# Swapping residues in a nanobody against PSPTO_1630

The target is the UPF0270 protein PSPTO_1630 from Pseudomonas syringae pv. tomato.

Target sequence: MLIPYDQLEPDTLTRLIEDFVTREGTDNGDETPLQTRVLRVRHALTKGQAVIFFDLESQQCQLMLKHDVPKEFFD

Starting nanobody binder, numbered sequentially along the chain: QVQLVESGGGVVQPGRSLRLSCAASGFTGNTLLMGWYRQAPGKQRELVARIFSRDGEINYADSVKGRFTISRDNSKNTMYLQMNSLKPEDTAVYYCAALAVEDGTNMPAYWGQGTQVTVSS

Predicted starting complex, target first:
């Protein structure tokens, strides 16, 4: 299910964003500072380009790009 | 620890109303949301209604919007689902659920045992 990002406590949201940025980056890839990448993801969340998805079966919460979410979860 | 206990299910005719209750205990205010889910025979479990603790935002499934109302009594730690204009397709086991937030990004889900709602003529 989709969870609005502003329903998470600030510390939880920050950690979720940091986990996402770490997974999407590589040591050989983008050299942009971590804090700048976190801010970009915050902007993406506020624009609805990124979403927070909670899977009830696995009980895992993860940040995903909107177009990566299966479309059945939007209706 | 956390316990969710549903009540109020039963057998009713189409067009009638039922009110489900979910008594919650063991919560300390670390809840992200509480909600009602239902599972009909041969179908996947689906969201019916949810309410967020931070600001009280409520979401309904389209199939129940305008007929069902979720509410919460914080003084009793009890959540309610008022189900009006019941239809045979509302027949399901209804589950109370809570999504907590614990250490880090640990977000365990807690479920009640379910209460049967049957709508038939």
């Amino acid at each position: 299910m989709l969870i609005p990002y502003d329903q998470l406590e600030p510390d939880t949201l920050t950690r979720l964003i940091e986990d996402f940025v770490t997974r999407e980056g590589t040591d050989n890839g983008d050299e942009t500072p971590l804090q700048t990448r976190v801010l970009r993801v915050r902007h993406a969340l506020t624009k609805g380009q990124a979403v927070i998805f909670f899977d009830l079966e696995s009980q895992q919460c993860q940040l995903m790009l909107k177009h990566d979410v299966p479309k059945e979860f939007f209706d | 620890q956390v316990q969710l206990v549903e009540s109020g299910g039963g057998v009713v005719q189409p067009g009638r109303s039922l009110r489900l209750s979910c008594a919650a205990s063991g919560f300390t205010g670390n809840t992200l949301l509480m909600g009602w889910y239902r599972q009909a025979p041969g179908k996947q479990r689906e969201l019916v209604a949810r309410i967020f603790s931070r600001d009280g935002e409520i979401n309904y499934a389209d199939s129940v919007k305008g007929r069902f109302t979720i509410s919460r009594d914080n003084s009793k730690n009890t959540m309610y689902l008022q189900m009006n204009s019941l239809k045979p397709e509302d027949t399901a086991v209804y589950y109370c659920a809570a999504l907590a937030v614990e250490d880090g990004t640990n977000m365990p889900a807690y479920w009640g045992q379910g209460t049967q709602v049957t709508v038939s003529s």

Every gain, loss and neutral result below, like every structure, is computed rather than measured.

## Mutant 1

Q: Would Leu32Trp, Phe52Ile, Leu99Trp and Met107Gly hurt how the starting binder sticks to the target?

A: Yes, they are predicted to hurt, so the starting design remains the baseline. Its Leu32 rests against target Ile3, Gln7 and Leu8, Phe52 against target Pro4 and Gln7, Leu99 against target Phe54, and Met107 against target Leu8 and Cys61. Resizing all four hydrophobic side chains may spoil that fit, but the mutant cannot be placed reliably on the target.

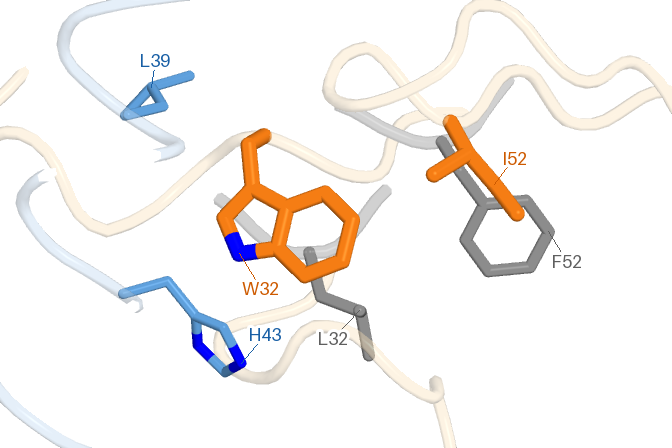
Leu32Trp and Phe52Ile, with the old binder laid onto the new pose, old side chains in gray, new ones in orange, and target Leu39 and His43 in blue. Here and below, any dashes link polar atoms that lie close in one sampled model; the text follows the consensus of the predictions, so the two can differ.

## Mutant 2

Q: How do Asn30Arg, Arg54Lys, Glu57Arg and Thr105Pro affect the binder's affinity?

A: No discernible effect is predicted, and the baseline stays. Arg30 adds a hydrogen bond to target Thr12, while Lys54 preserves the contacts with target Asp6 and Gln7. Position 57 trades a hydrogen bond to target Gln7 for a salt bridge with Asp6. Position 105 leaves target Arg15 and Leu16 for Asp19, so gains and losses may cancel.

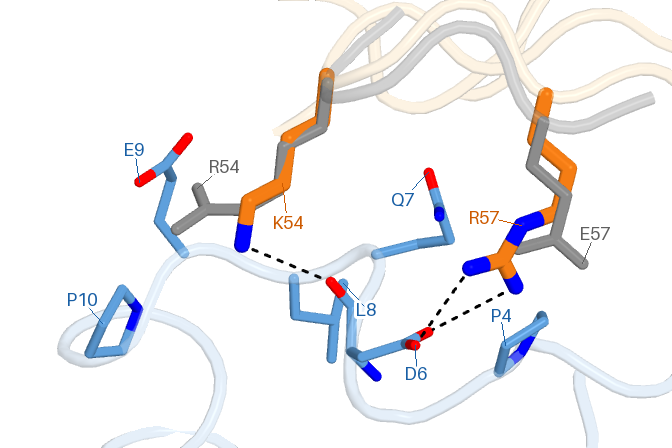
Arg54Lys and Glu57Arg beside target Asp6, Gln7 and Glu9.

## Mutant 3

Q: What would you expect from Leu32Met, Phe52Leu, Leu99Val and Ala109Leu in the binder?

A: Expect weaker binding; the swaps are dropped. In the baseline, Leu32 and Phe52 cover the target's N-terminal stretch, Leu99 meets target Phe54, and Ala109 meets target Gln59. All four stay hydrophobic, which suggests that shape matters too, although the new pose is too uncertain to show how.

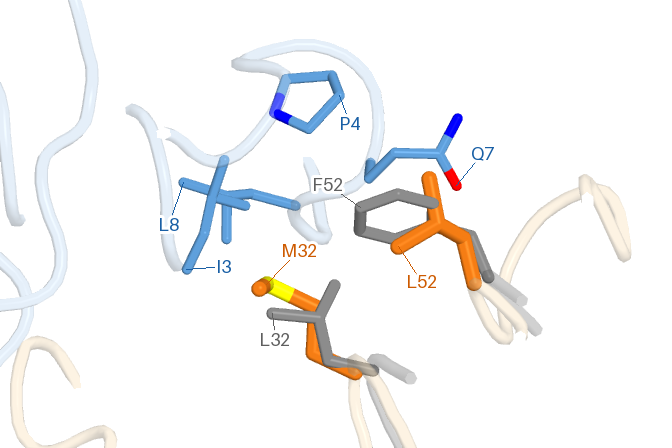
Leu32Met and Phe52Leu with target Ile3, Pro4, Gln7 and Leu8.

## Mutant 4

Q: Is this binder improved by Arg50Leu, Leu99Gln and Gly104Leu?

A: It appears not; predicted binding worsens, and the baseline stands. Leucine cannot supply Arg50's hydrogen bond to the backbone of target Leu2, and glutamine is a polar substitute for Leu99 against target Phe54. Leu104 adds bulk where glycine only grazes target Thr12 and Arg15. Without a dependable pose, any of these could be responsible.

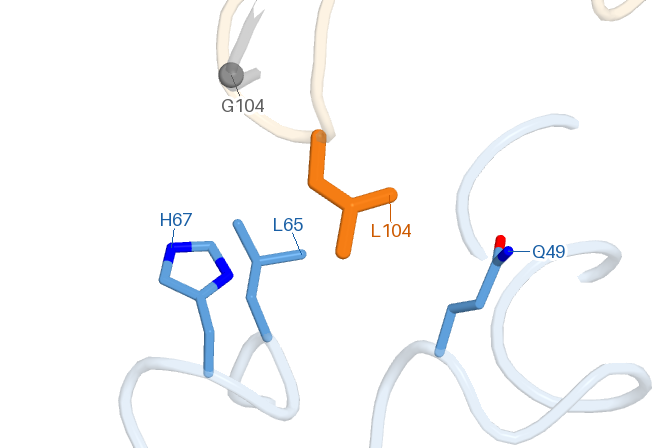
Gly104Leu with target Gln49, Leu65 and His67, the old binder overlaid on the new pose.

## Mutant 5

Q: After Arg54Asp, Pro108Ser and Ala109Leu, how well does this binder bind?

A: It is predicted to bind less well, so nothing is kept. The baseline's Arg54 bonds to the backbone of target Asp6 and lies along Gln7. Its Ala109 touches target Gln59, while Pro108 has no lasting partner. Aspartate at 54 is shorter and might be repelled by this acidic stretch, but the mutant's placement is uncertain.

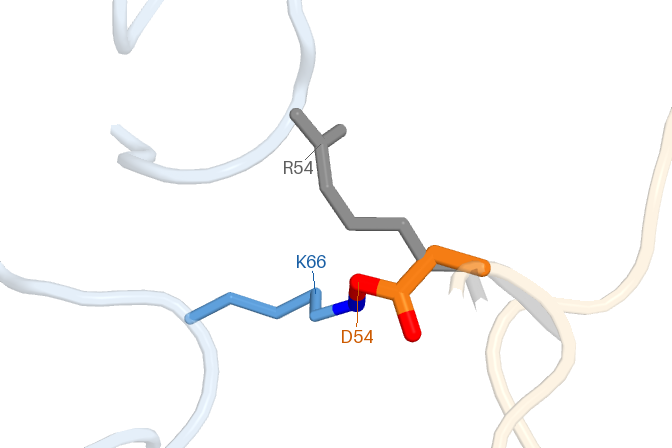
Arg54Asp with target Lys66, the old binder overlaid on the new pose.

## Mutant 6

Q: Would Val101Asn and Gly104Thr hurt how this binder sticks to the target?

A: Yes, they are predicted to hurt slightly, and the baseline stays. Both original CDR3 residues brush target Thr12, and Gly104 also brushes target Arg15. The loop may need glycine's small size or flexibility, which would fit mutant 4, but no trustworthy pose confirms this.

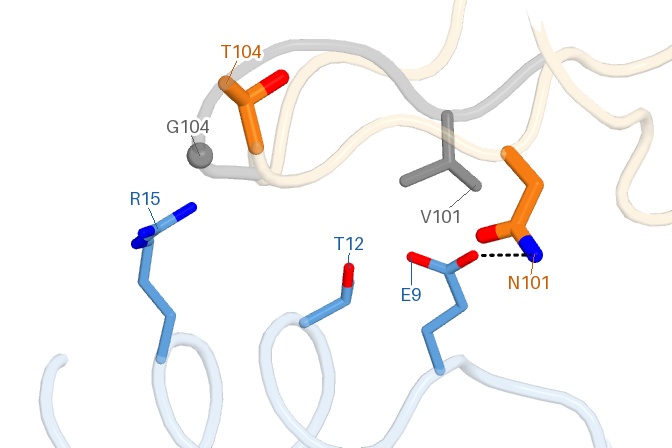
Gly104Thr and Val101Asn with target Glu9, Thr12 and Arg15.

## Mutant 7

Q: What effect do Leu32Val, Arg54Ala and Asp55Gln have on the binder's affinity?

A: Predicted affinity decreases, and the swaps are discarded. Valine has less reach than Leu32 toward target Ile3 and Leu8, and alanine cannot reproduce Arg54's bond to the backbone of target Asp6. Asp55's hydrogen bond to target Gln7 may also suffer. These are inferences from the old contacts, since the new ones are unresolved.

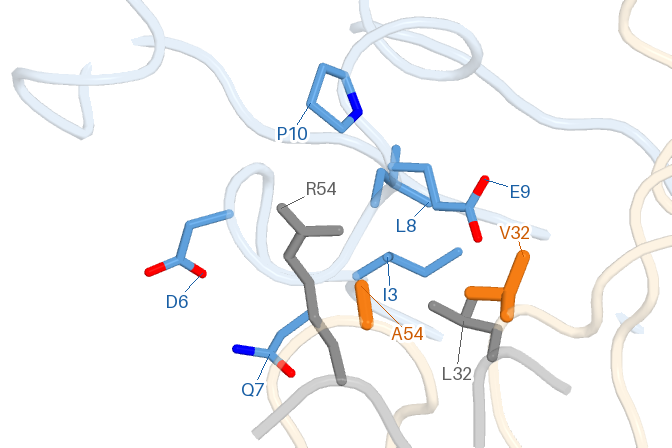
Arg54Ala and Leu32Val with target Ile3, Asp6, Gln7 and Leu8.

## Mutant 8

Q: What would you expect if Glu57Arg, Pro108Arg and Ala109Met were applied to the binder?

A: Expect much stronger binding; this becomes the baseline. Where Ala109 meets only target Gln59, Met109 reaches target Met1, Phe54 and Leu56, and its backbone hydrogen-bonds to Gln59. Binder Leu99 gains target Met1 and binder Met107 gains target Phe54, while framework Tyr37 and Trp111 release target Leu56. Arg57 exchanges the bond to target Gln7 for a salt bridge with Asp6, and Arg108 only skims target Gln59.

A long, flexible methionine filling a hydrophobic patch is a plausible explanation, especially as mutant 2 has the same salt bridge and backbone bond without a net gain. Still, no mutant tests Ala109Met alone.

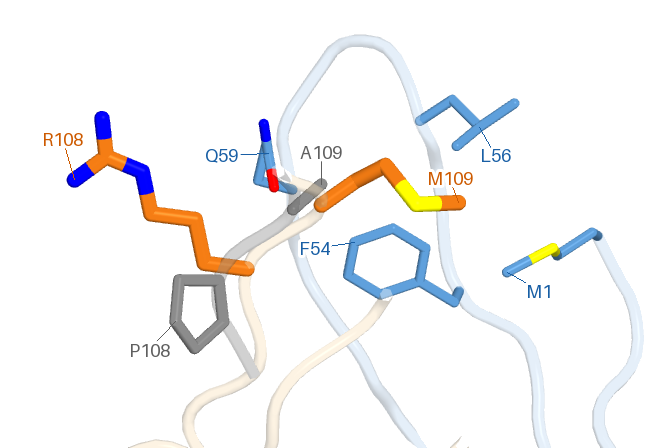
Ala109Met and Pro108Arg with target Met1, Phe54, Leu56 and Gln59.

## Mutant 9

Q: Is this binder improved by Arg54Lys and Glu102Leu?

A: It appears so: predicted binding strengthens, and both swaps enter the baseline. Just before the swap, Arg54 forms a salt bridge with target Glu9. Lys54 instead donates a hydrogen bond to the backbone of target Asp6, still lying against Gln7. Position 102 has no stable contact either way, although removing a negative charge might suit this acidic target. The two contributions cannot be separated.

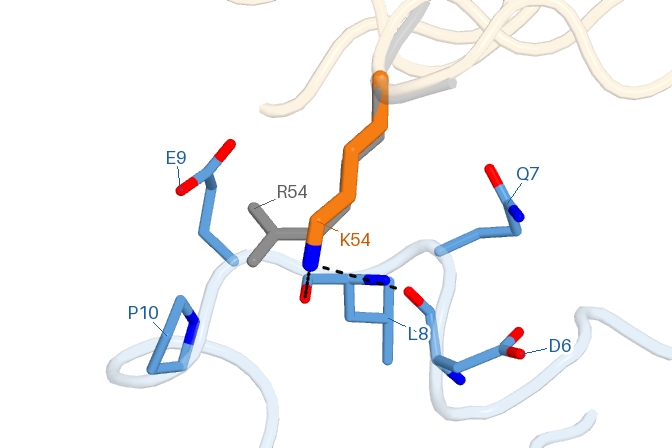
Arg54Lys beside target Asp6, Gln7 and Glu9.

## Mutant 10

Q: After Asn30Thr, Ile58Thr, Asp103Ser and Asn106Asp, how well does this binder bind?

A: It is expected to bind about as well as before, so the baseline is unchanged. None of these positions holds on to the target before or after. Binder Arg108 settles closer against target Gln59, with no evident benefit.

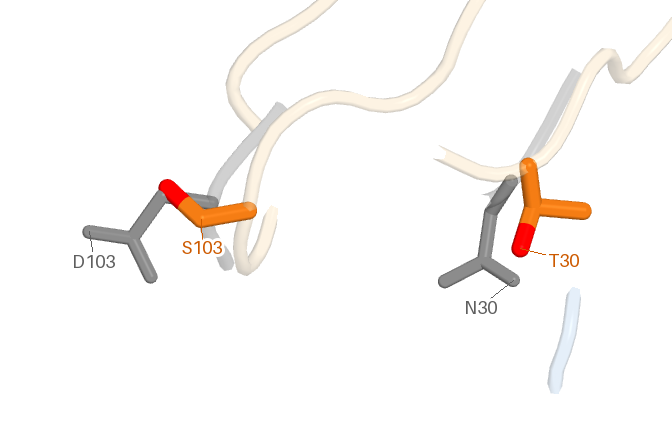
Asn30Thr and Asp103Ser, with no target residue near enough to draw.

## Mutant 11

Q: Would Arg50Leu and Arg108Ile hurt how this binder sticks to the target?

A: Yes, they are predicted to hurt, and neither is kept. Leu50 loses the hydrogen bond to the backbone of target Leu2, whereas position 108 skims target Gln59 either way. Binder Tyr37 regains target Leu56, but Leu99 loses target Met1, and binder Asp62 approaches the like-charged target Asp75. The missing bond is a likely cause, since a backbone carbonyl needs a donor and leucine's side chain has none. Mutant 4 fits that reading.

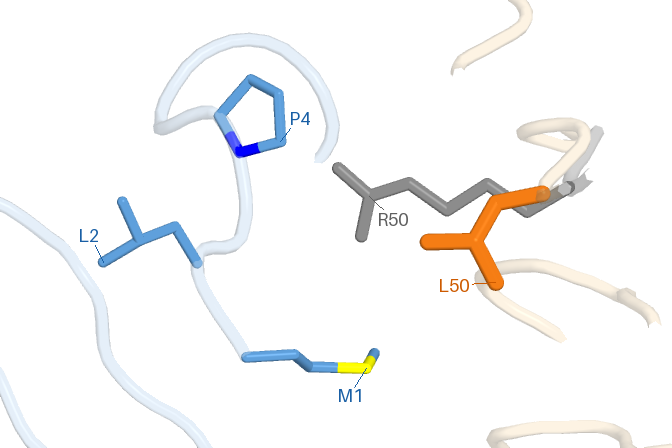
Arg50Leu with target Met1, Leu2 and Pro4.

## Mutant 12

Q: How do Asn30Thr, Thr31Val and Ile58Thr affect the binder's affinity?

A: Computed affinity shows no discernible change, and the baseline stays. These CDR1 and CDR2 positions lack a steady target partner with either side chain, which may be why changes in their polarity are tolerated.

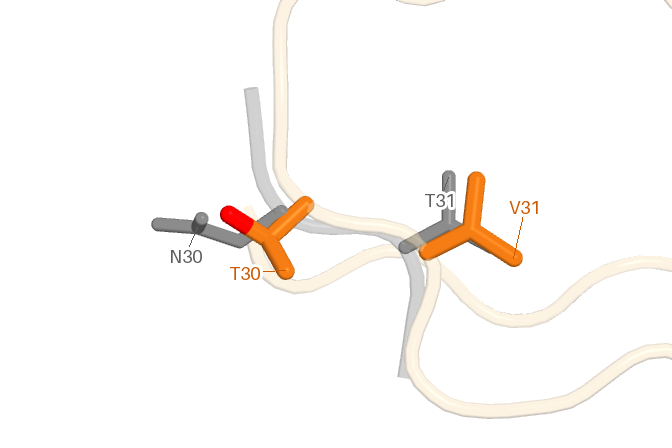
Asn30Thr and Thr31Val, with no target residue within drawing range.

## Mutant 13

Q: What would you expect from Asn30Thr, Thr31Val, Ala100Leu and Asp103Ser in the binder?

A: Expect slightly stronger binding; all four join the baseline. Neither the old nor the new residues engage the target steadily, so contacts do not explain the gain. Only Ala100Leu is absent from the neutral mutants 10 and 12. It might influence CDR3's shape, but the combination could equally matter.

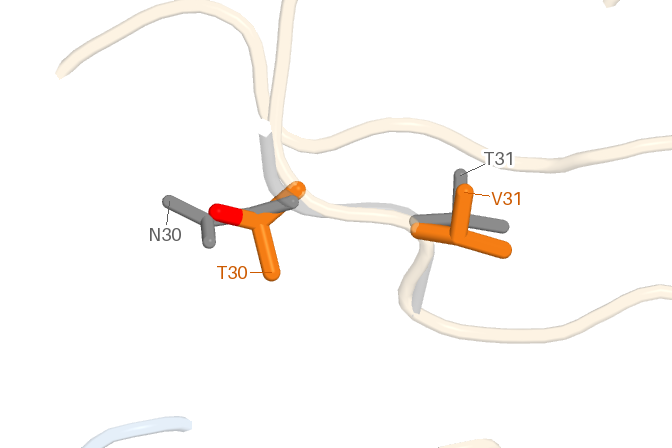
Asn30Thr and Thr31Val, with no target residue close enough to show.

## Mutant 14

Q: Is this binder improved by Arg57Glu, Ile58Thr and Arg108Thr?

A: It appears not; predicted binding hardly changes, and the baseline holds. Glu57 gives up the salt bridge with target Asp6 but recovers the hydrogen bond to Gln7, which may compensate. Thr58 makes no lasting contact, Thr108 stays at the fringe by target Gln59, and binder Leu99 loses target Met1. Both arginines from mutant 8 thus seem replaceable, pointing indirectly to Met109 for that gain.

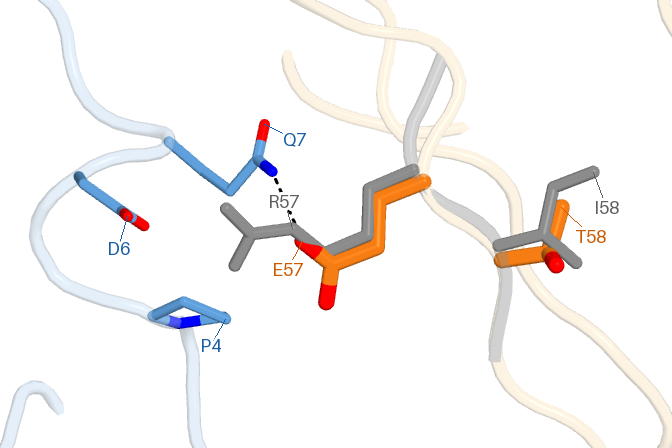
Arg57Glu and Ile58Thr with target Pro4, Asp6 and Gln7.

## Mutant 15

Q: After Asp55Tyr and Thr105Met, how well does this binder bind?

A: It is predicted to bind less well, and both swaps are dropped. Tyr55 leans on target Asp6 in place of aspartate's hydrogen bond to Gln7. Met105 keeps target Arg15 and Leu16 and adds Asp19. Although some contacts form elsewhere, binder Arg50 and Lys54 lose their bonds to the target backbone, and Arg57 loses its salt bridge. The bulky tyrosine may disturb CDR2's polar network, though the methionine could share the blame.

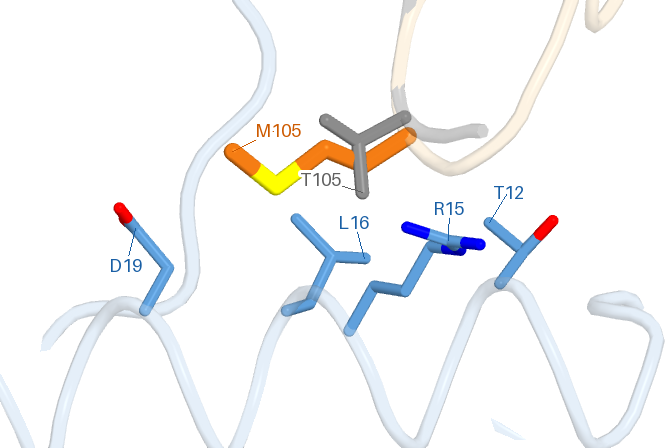
Thr105Met with target Thr12, Arg15, Leu16 and Asp19.

## Mutant 16

Q: Would Lys54Arg, Arg57Glu and Arg108Thr hurt how this binder sticks to the target?

A: No, no real effect is predicted, and the baseline stays. Arg54 keeps lysine's contacts and adds a salt bridge with target Glu9. Position 57 switches from target Asp6 to Gln7, and Thr108 grazes target Gln59. Binder Leu99 loses target Met1, and Gly104 loses a backbone hydrogen bond to target Thr12, perhaps offsetting the new bridge.

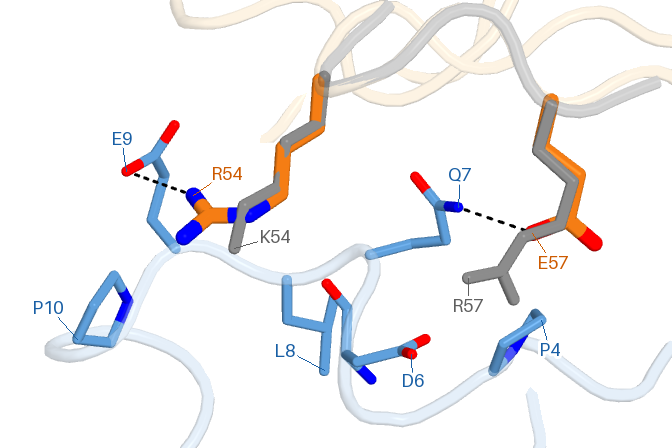
Lys54Arg and Arg57Glu with target Asp6, Gln7 and Glu9.

## Mutant 17

Q: What effect do Lys54Arg and Arg108Thr have on the binder's affinity?

A: Modelled affinity is about the same, so neither is kept. Arg54 stays against target Gln7 without bonding to Asp6, and Thr108 remains marginal. Binder Thr30 gains a hydrogen bond to target Glu9, while Leu99 loses target Met1 and Met109 loses target Phe54. Either basic residue seems acceptable at 54, which cautions against crediting lysine alone for mutant 9.

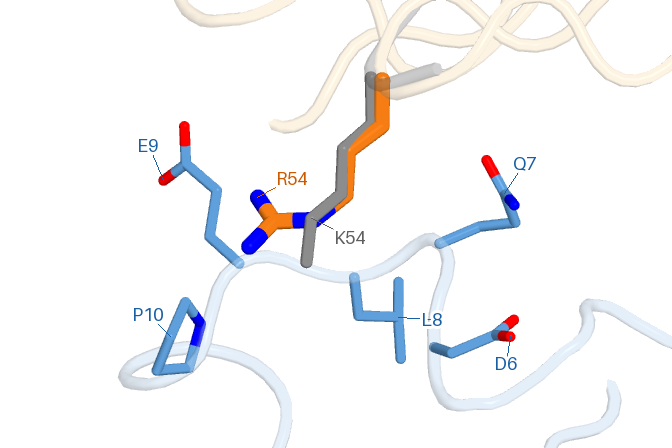
Lys54Arg beside target Asp6, Gln7 and Glu9.

## Mutant 18

Q: What would you expect if Thr105Asp and Met107Gly were applied to the binder?

A: Expect far weaker binding; the baseline stands. Thr105 sits against target Arg15 and Leu16, whereas Asp105 scarcely reaches Arg15 despite its opposite charge. Gly107 lacks the side chain that covers target Phe54 and Cys61. A few contacts appear elsewhere, but binder Leu32 loses target Leu8 and Leu99 loses target Met1. Lost nonpolar packing probably explains the drop, though each swap's share is unknown.

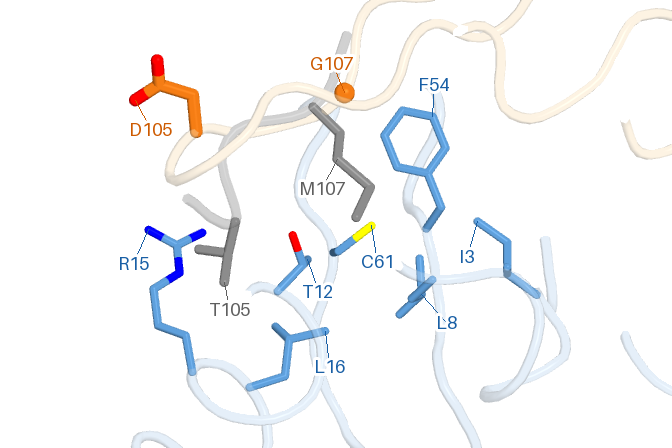
Met107Gly and Thr105Asp with target Arg15, Leu16, Phe54 and Cys61.

## What this target wants from a binder

The best design is mutant 13, predicted to bind far better than the start, with a confidently modelled interface. It carries Asn30Thr, Thr31Val, Arg54Lys, Glu57Arg, Ala100Leu, Glu102Leu, Asp103Ser, Pro108Arg and Ala109Met.

Final sequence: QVQLVESGGGVVQPGRSLRLSCAASGFTGTVLLMGWYRQAPGKQRELVARIFSKDGRINYADSVKGRFTISRDNSKNTMYLQMNSLKPEDTAVYYCAALLVLSGTNMRMYWGQGTQVTVSS

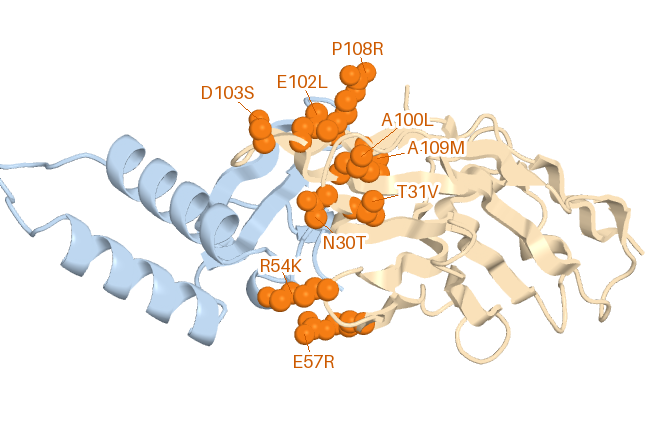
The final complex, with the target pale blue, the binder pale orange and side chains that differ from the start as orange spheres.

The predictions favor a hydrophobic CDR3 face, with Leu99, Met107 and Met109 covering target Met1, Phe54, Leu56 and Cys61. Beside it, compact Gly104 and Thr105 suit the target helix at Thr12, Arg15 and Leu16.

Along the target's N-terminal stretch, they favor binder Leu32 and Phe52 for packing, Arg50 and a lysine or arginine at 54 as donors to the backbone, and Asp55 as a partner for target Gln7. Binder position 57 accepts arginine or glutamate, and positions 30, 31, 58 and 108 appear tolerant.

The predictions disfavor combinations that resize binder residues 32, 52 or 99, remove the basic side chain at 50 or 54, add bulk at 55 or 104, or pair aspartate at 105 with glycine at 107. Because every swap comes with others, these cautions are firmer for the combinations than for any single residue.